Student: The target is a RING-type E3 ubiquitin transferase from Passeriformes: MPGRSLTTNSNCPICQDTCEDVASTLPCHHQFCLGCILRWTERNPVCPLCRRTIVTVQFSDHGEDDYLEASITVPEELLDTDCPLSPSISD

The starting minibinder is: PSARERLKRRLRRQIRILYRMIKRTKDPFLRRFYYKMIIERYGIILEIMVMRSKLNKMSEEELKKLAKKYENQ

The two are predicted to dock like this:
Amino acid sequence: MPGRSLTTNSNCPICQDTCEDVASTLPCHHQFCLGCILRWTERNPVCPLCRRTIVTVQFSDHGEDDYLEASITVPEELLDTDCPLSPSISD
Amino acid sequence: PSARERLKRRLRRQIRILYRMIKRTKDPFLRRFYYKMIIERYGIILEIMVMRSKLNKMSEEELKKLAKKYENQ
């Protein structure tokens, strides 16, 4: 049998399948398929594994040493404590 | 190369990576997300490239408004 690593067989907690592009969530550093976690955060910006708020999603193209980052939420210290997704807090 | 030139080069490399990722997927959600990231990076590069020329052409009043804008960040 080839001695290749089968780390690509690690399962995404969302889809239970092998990831085409692996993404890491910050600050909790959990891993998911990029498409899975980006869709998840559109509805619920918390980590599916630990329920921490996801600030950033990091990913790269295969074999690249440079990471790309997508902002999901603004850290609480940079915003008012009001939820930015709720327009009813105005006054 | 200056820090600003290094940042522009890094942003251009990231744009190339994002275009490659667009070509690898037919998923319209991901394609939209990648294009948004590309536009954000072009915005930063453009700001770097035009900042000096733009500032040299701005009036005192415009420069004052800009300085106040950055003080609030």
């Amino acid at each position: 049998m080839p001695g290749r690593s089968l780390t690509t067989n690690s399962n995404c907690p969302i889809c239970q399948d092998t990831c085409e592009d692996v993404a890491s969530t910050l600050p909790c550093h959990h891993q998911f398929c990029l498409g899975c976690i980006l869709r998840w955060t559109e509805r619920n910006p918390v980590c599916p594994l630990c329920r921490r708020t996801i600030v950033t999603v990091q990913f790269s193209d295969h074999g690249e040493d440079d990471y790309l980052e997508a902002s999901i939420t603004v850290p609480e210290e940079l915003l008012d404590t009001d939820c930015p997704l709720s327009p009813s807090i105005s006054d | 190369p200056s820090a600003r030139e290094r940042l522009k080069r890094r942003l251009r490399r990231q744009i190339r990576i994002l275009y490659r990722m667009i070509k690898r997927t037919k998923d319209p959600f991901l394609r939209r997300f990648y294009y948004k990231m590309i536009i954000e990076r072009y915005g930063i590069i453009l700001e770097i490239m035009v900042m000096r020329s733009k500032l040299n052409k701005m009036s005192e009043e415009e420069l004052k408004k800009l300085a106040k804008k950055y003080e609030n960040q």

Tutor: Every structure and effect on binding here is predicted by a model rather than measured.

Student: The first trial is E47D, at a binder loop glutamate with no steady target contact. What happens?

Tutor: It ranks far worse, so the starting design remains the reference, our best so far. The variant has no reliable pose, and the contacts don't explain why a shorter acid costs so much.

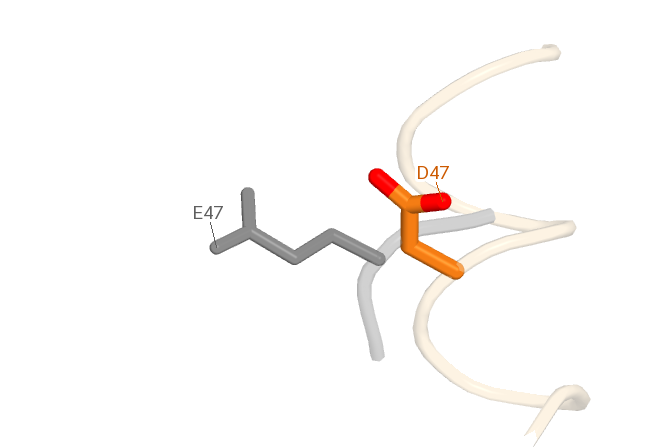
E47D is overlaid on the reference pose, old side chain gray and new orange, with no target residue (blue in other close-ups) near enough to draw. Here and below, any dashes link polar atoms that lie close in one sampled model; a bond that most other predictions lack is treated as absent in the text.

Student: What about R10E, Q14I and I17K in helix 1? Arg10 forms a salt bridge with target Asp66, Gln14 touches target Leu68, and Ile17 lies against target Asp61, Glu64 and Leu68.

Tutor: The predicted effect is negative, and the binder's placement becomes uncertain. Its Glu10 may repel target Asp66, but the three mutations can't be separated.

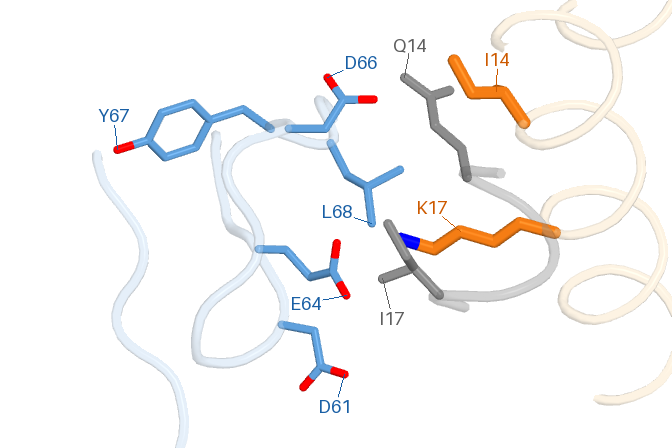
I17K and Q14I are overlaid on the reference pose near target Asp61, Glu64 and Leu68.

Student: And Q14T alone, changing the glutamine against target Leu68?

Tutor: It ranks worse, with no dependable pose. The shorter, branched threonine may reach that leucine less well.

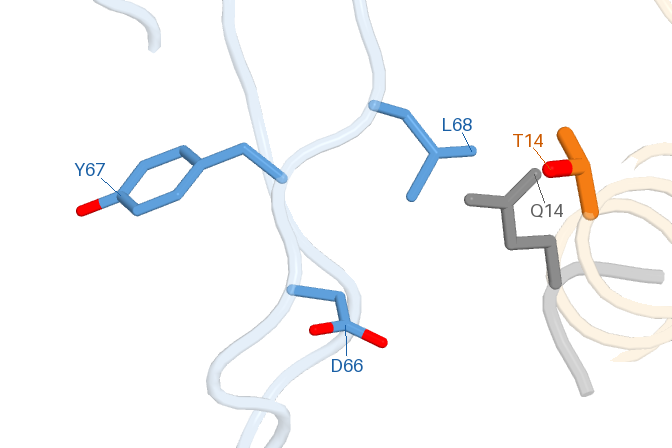
Q14T is shown with target Asp66, Tyr67 and Leu68.

Student: Next come D27G, F29M and Y34H. Loop residue Asp27 pairs with target Arg39. In helix 2, Phe29 rests on target Leu38, Arg39 and Glu42, and Tyr34 on target Leu34.

Tutor: This is a far poorer predicted binder, with no clear placement. Removing a salt bridge while replacing two large aromatic side chains plausibly costs both attraction and packing.

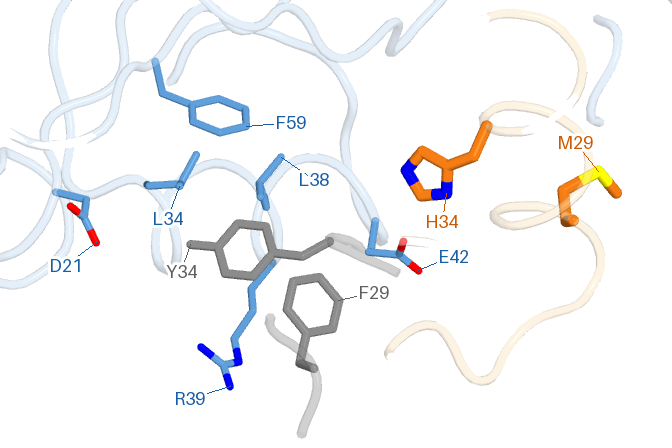
F29M and Y34H are overlaid on the reference pose near target Leu34, Leu38, Arg39 and Glu42.

Student: How does R24L fare? This helix 1 arginine forms salt bridges with target Asp21 and Asp61.

Tutor: It is predicted to weaken binding greatly. The pose is unresolved, probably because leucine offers those acids neither charge nor hydrogen bonds.

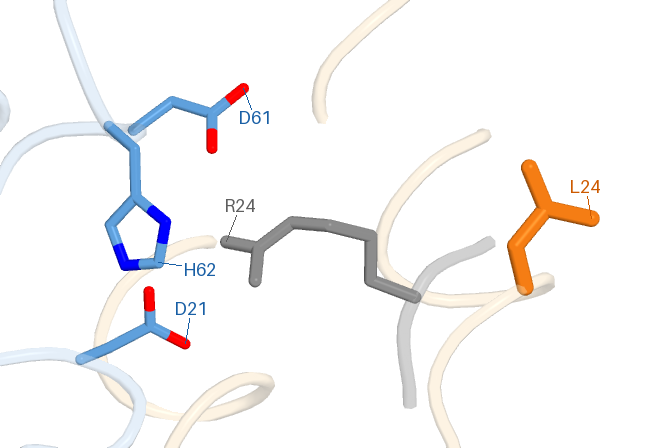
R24L is overlaid on the reference pose beside target Asp21, Asp61 and His62.

Student: And R24W, replacing the same bridging arginine?

Tutor: It ranks worse than the reference, again without a trustworthy pose. Tryptophan's bulk apparently can't substitute for the charge.

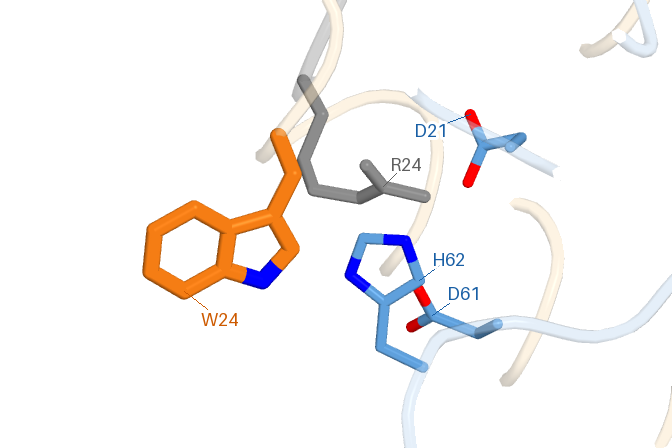
R24W is overlaid on the reference pose beside target Asp21, Asp61 and His62.

Student: What about L18I, F29V and F33Q? Leu18 touches target Leu68, Phe29 covers target Leu38, Arg39 and Glu42, and Phe33 meets target Leu38 and Ala70.

Tutor: The modelled interface deteriorates, and new contacts can't be assigned. Losing both rings around target Leu38 is a plausible cause, though L18I may contribute.

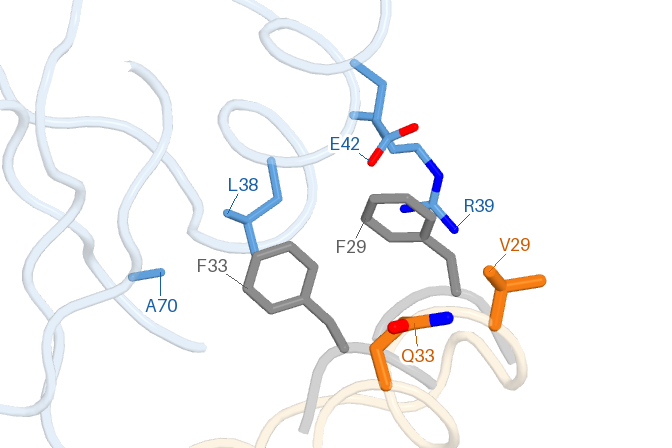
F29V and F33Q are overlaid on the reference pose near target Leu38, Arg39, Glu42 and Ala70.

Student: Now L18Y, F33I and R41K. These change the same Leu18 and Phe33, plus helix 2's Arg41, which only grazes target Leu68 and Glu69.

Tutor: The combination ranks worse, and its pose is doubtful. Tyrosine might crowd its site, or isoleucine might underfill the space left by phenylalanine.

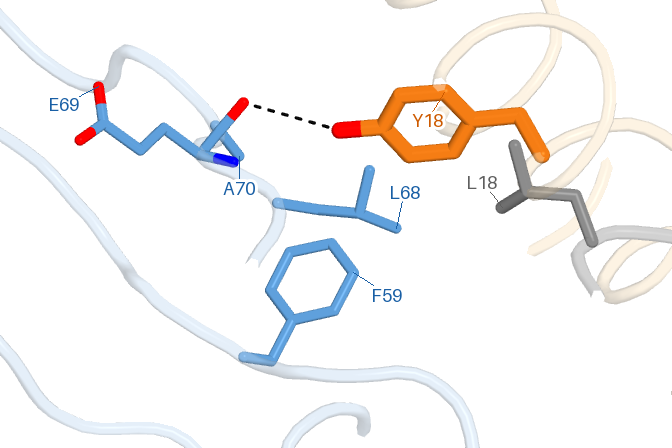
L18Y is shown with target Phe59, Leu68, Glu69 and Ala70.

Student: What does R24F do to the arginine linking target Asp21 and Asp61?

Tutor: It gives a poorer predicted binder with no settled placement. Like leucine and tryptophan, phenylalanine can't form salt bridges, which likely explains the loss.

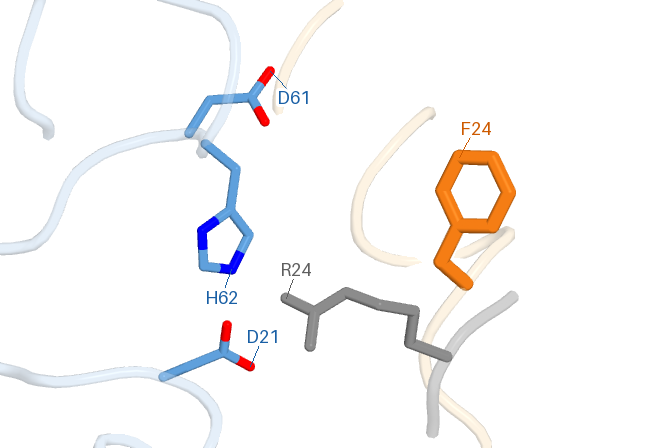
R24F is shown with target Asp21, Asp61 and His62.

Student: And R20K? This helix 1 arginine pairs with target Asp61 and Glu64.

Tutor: It ranks far better and becomes the reference. Binder Lys20 keeps both salt bridges, and the pose shifts. Lysine's smaller charged tip may fit these acids better, although the unchanged partners don't explain so large a gain.

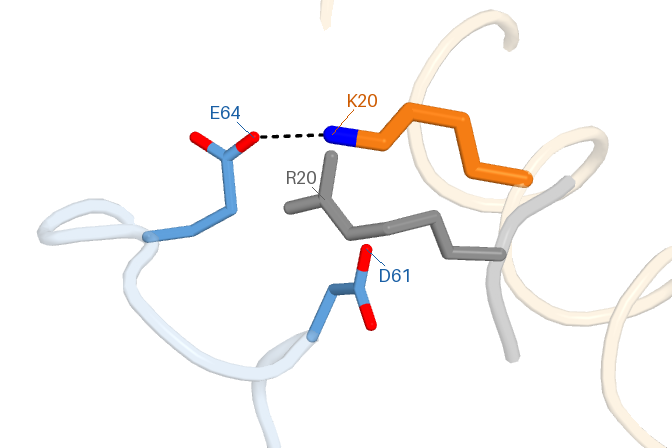
R20K is shown with target Asp61 and Glu64.

Student: With Lys20 kept, what about Q14M, I17V and F29N? Gln14 touches target Leu68, Ile17 now meets target Glu64 and Leu68, and Phe29 still covers target Leu38, Arg39 and Glu42.

Tutor: The predicted effect is strongly negative, leaving no reliable pose. Valine and asparagine may reduce nonpolar packing on both helices, but no mutation is isolated.

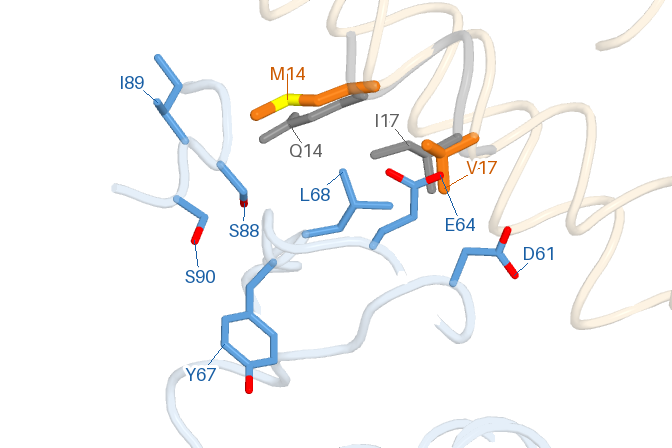
I17V and Q14M are shown with target residues including Asp61, Glu64 and Leu68.

Student: Next are Q14E, R24K and L30Q. Gln14 meets target Leu68, Arg24 bridges target Asp21 and Asp61, and helix 2's Leu30 sits against target Leu34 and Gly35.

Tutor: This ranks far worse, with uncertain placement. Glutamate adds negative charge near an acidic target loop, glutamine makes a nonpolar contact polar, and lysine may not span both aspartates. Any of these could matter.

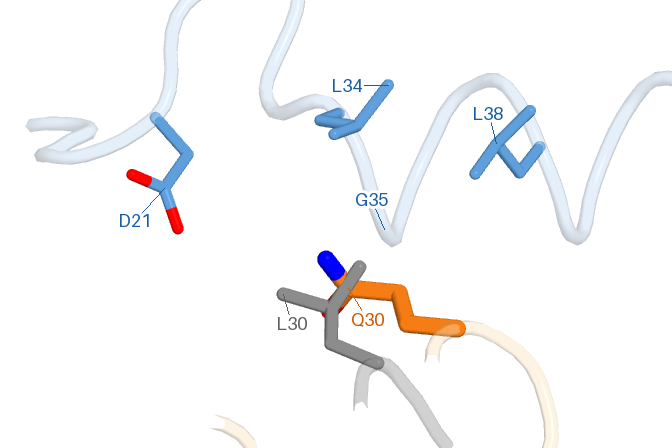
L30Q is shown with target Asp21, Leu34, Gly35 and Leu38.

Student: And R13K, R24L and R52M? Helix 1's Arg13 pairs with target Asp66, Arg24 with the same two aspartates, and helix 3's Arg52 hydrogen-bonds to the backbone of target Ser71.

Tutor: The modelled interface deteriorates sharply, and no clear pose emerges. R24L is the likeliest cause, given its effect alone on the starting design, though losing the backbone bond could add to it.

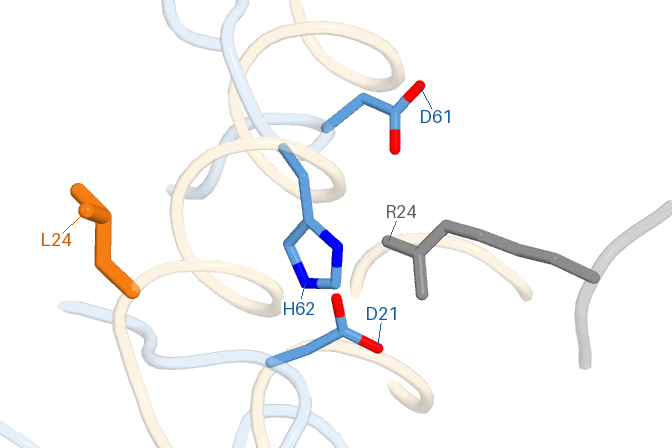
R24L is overlaid on the reference pose near target Asp21, Asp61 and His62.

Student: What about K8R in helix 1, with E47N and M49P in the loop before helix 3? None of the old residues touches the target consistently.

Tutor: Together they are predicted to strengthen binding, and all three enter the reference. The new residues make no steady contact either, so the contacts offer no explanation. Proline might stiffen the loop, or removing an acid might suit this acidic target.

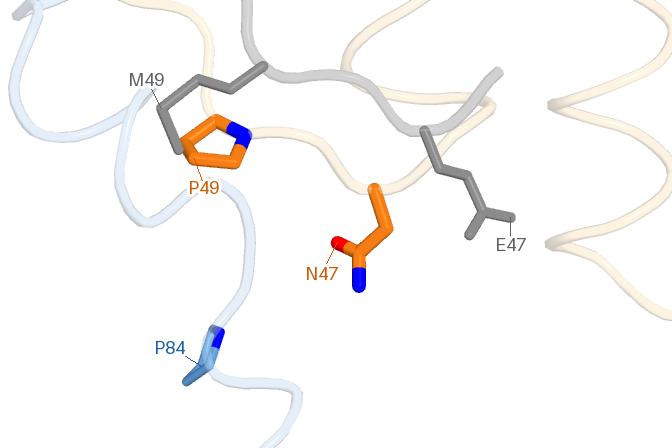
M49P and E47N are shown with target Pro84.

Student: On that reference, how does F29E fare, replacing the ring against target Leu38, Arg39 and Glu42?

Tutor: It is a far poorer predicted binder. Binder Glu29 still touches target Arg39 and gains a salt bridge to it, but loses target Leu38 and Glu42. Broad packing seems worth more here than a charge pair.

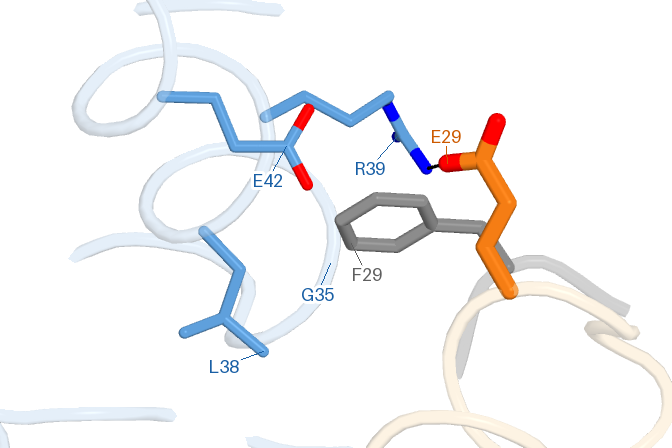
F29E is shown with target Gly35, Leu38, Arg39 and Glu42.

Student: And R13K alone, at the arginine paired with target Asp66?

Tutor: It ranks about the same, so the reference stays. The pose shifts, but binder Lys13 keeps the salt bridge, suggesting that either positive side chain serves.

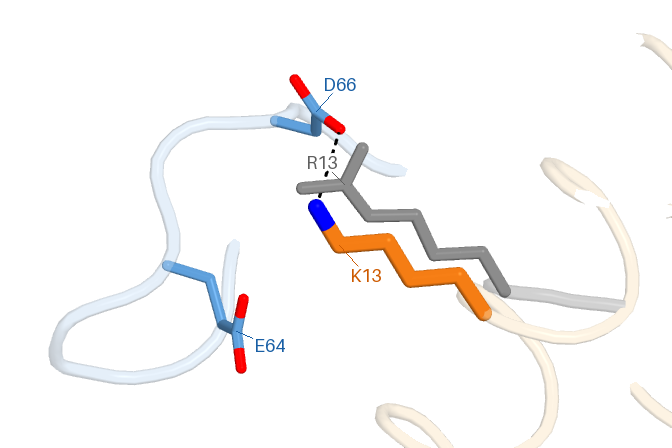
R13K is shown with target Glu64 and Asp66.

Student: What about S53E, at a helix 3 serine without a lasting target contact?

Tutor: The predicted effect is roughly neutral, and it isn't kept. Binder Glu53 finds no steady partner either, which may be why it is tolerated, although binder Ile17 loses its contact with target Leu68.

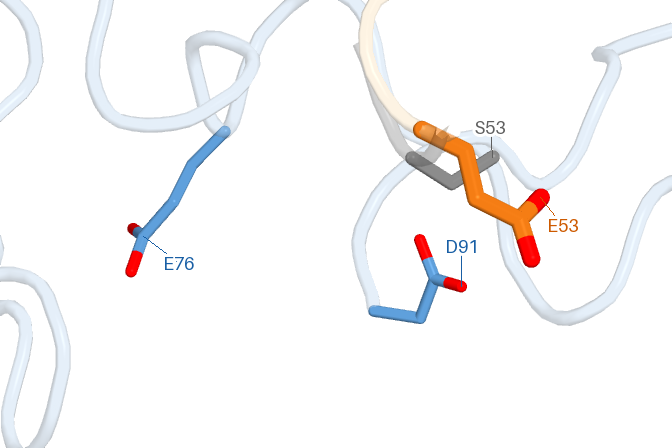
S53E is shown with target Glu76 and Asp91.

Student: And R24M? In this reference, Arg24 bridges target Glu20, Asp21 and Asp61.

Tutor: It is predicted to weaken binding, so arginine stays. Binder Met24 holds no steady contact, Lys20 loses its bridge to target Glu64, and Met21 no longer touches target Asp61. The arginine may therefore also hold its neighbours in place.

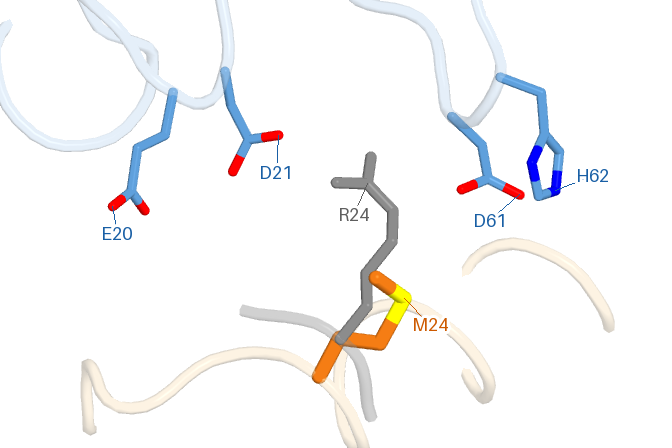
R24M is shown with target Glu20, Asp21, Asp61 and His62.

Student: Which design is best overall?

Tutor: The one carrying K8R, R20K, E47N and M49P, which ranks far better than the start and has a confidently predicted interface: PSARERLRRRLRRQIRILYKMIKRTKDPFLRRFYYKMIIERYGIILNIPVMRSKLNKMSEEELKKLAKKYENQ

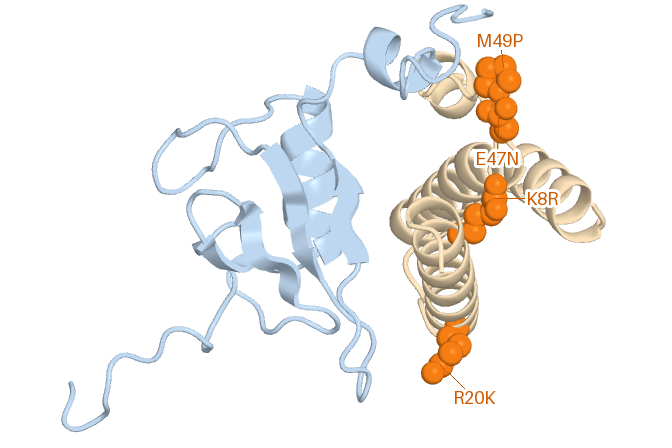
The final complex has the target pale blue and the binder pale orange, with side chains changed from the start as orange spheres.

Student: So what does this target want from a binder?

Tutor: The predictions favor positive side chains on helix 1 facing the target's acidic loops. That means arginine at 24 for target Glu20, Asp21 and Asp61, lysine at 20 for target Asp61 and Glu64, and either at 13 for target Asp66.

They also favor large nonpolar or aromatic side chains on helix 2, most clearly Phe29 against target Leu38, Arg39 and Glu42. Binder Leu30, Phe33 and Tyr34 cover the patch around target Leu34, Leu38 and Ala70, while binder Ile17 and Leu18 join Gln14 on target Leu68. Of those six, only Gln14 is mutated alone.

In the final model, binder Met21 and Met37 also meet target Phe59, binder Asp27 pairs with target Arg39, and binder Arg41 and Arg52 hydrogen-bond to the target backbone, though their individual worth is untested. Away from these contacts, binder Arg8, Asn47 and Pro49 are favored as a set.

In the binder, the predictions argue against hydrophobic residues at 24, glutamate at 29, threonine at 14 and aspartate at 47, and against shrinking several packing residues at once.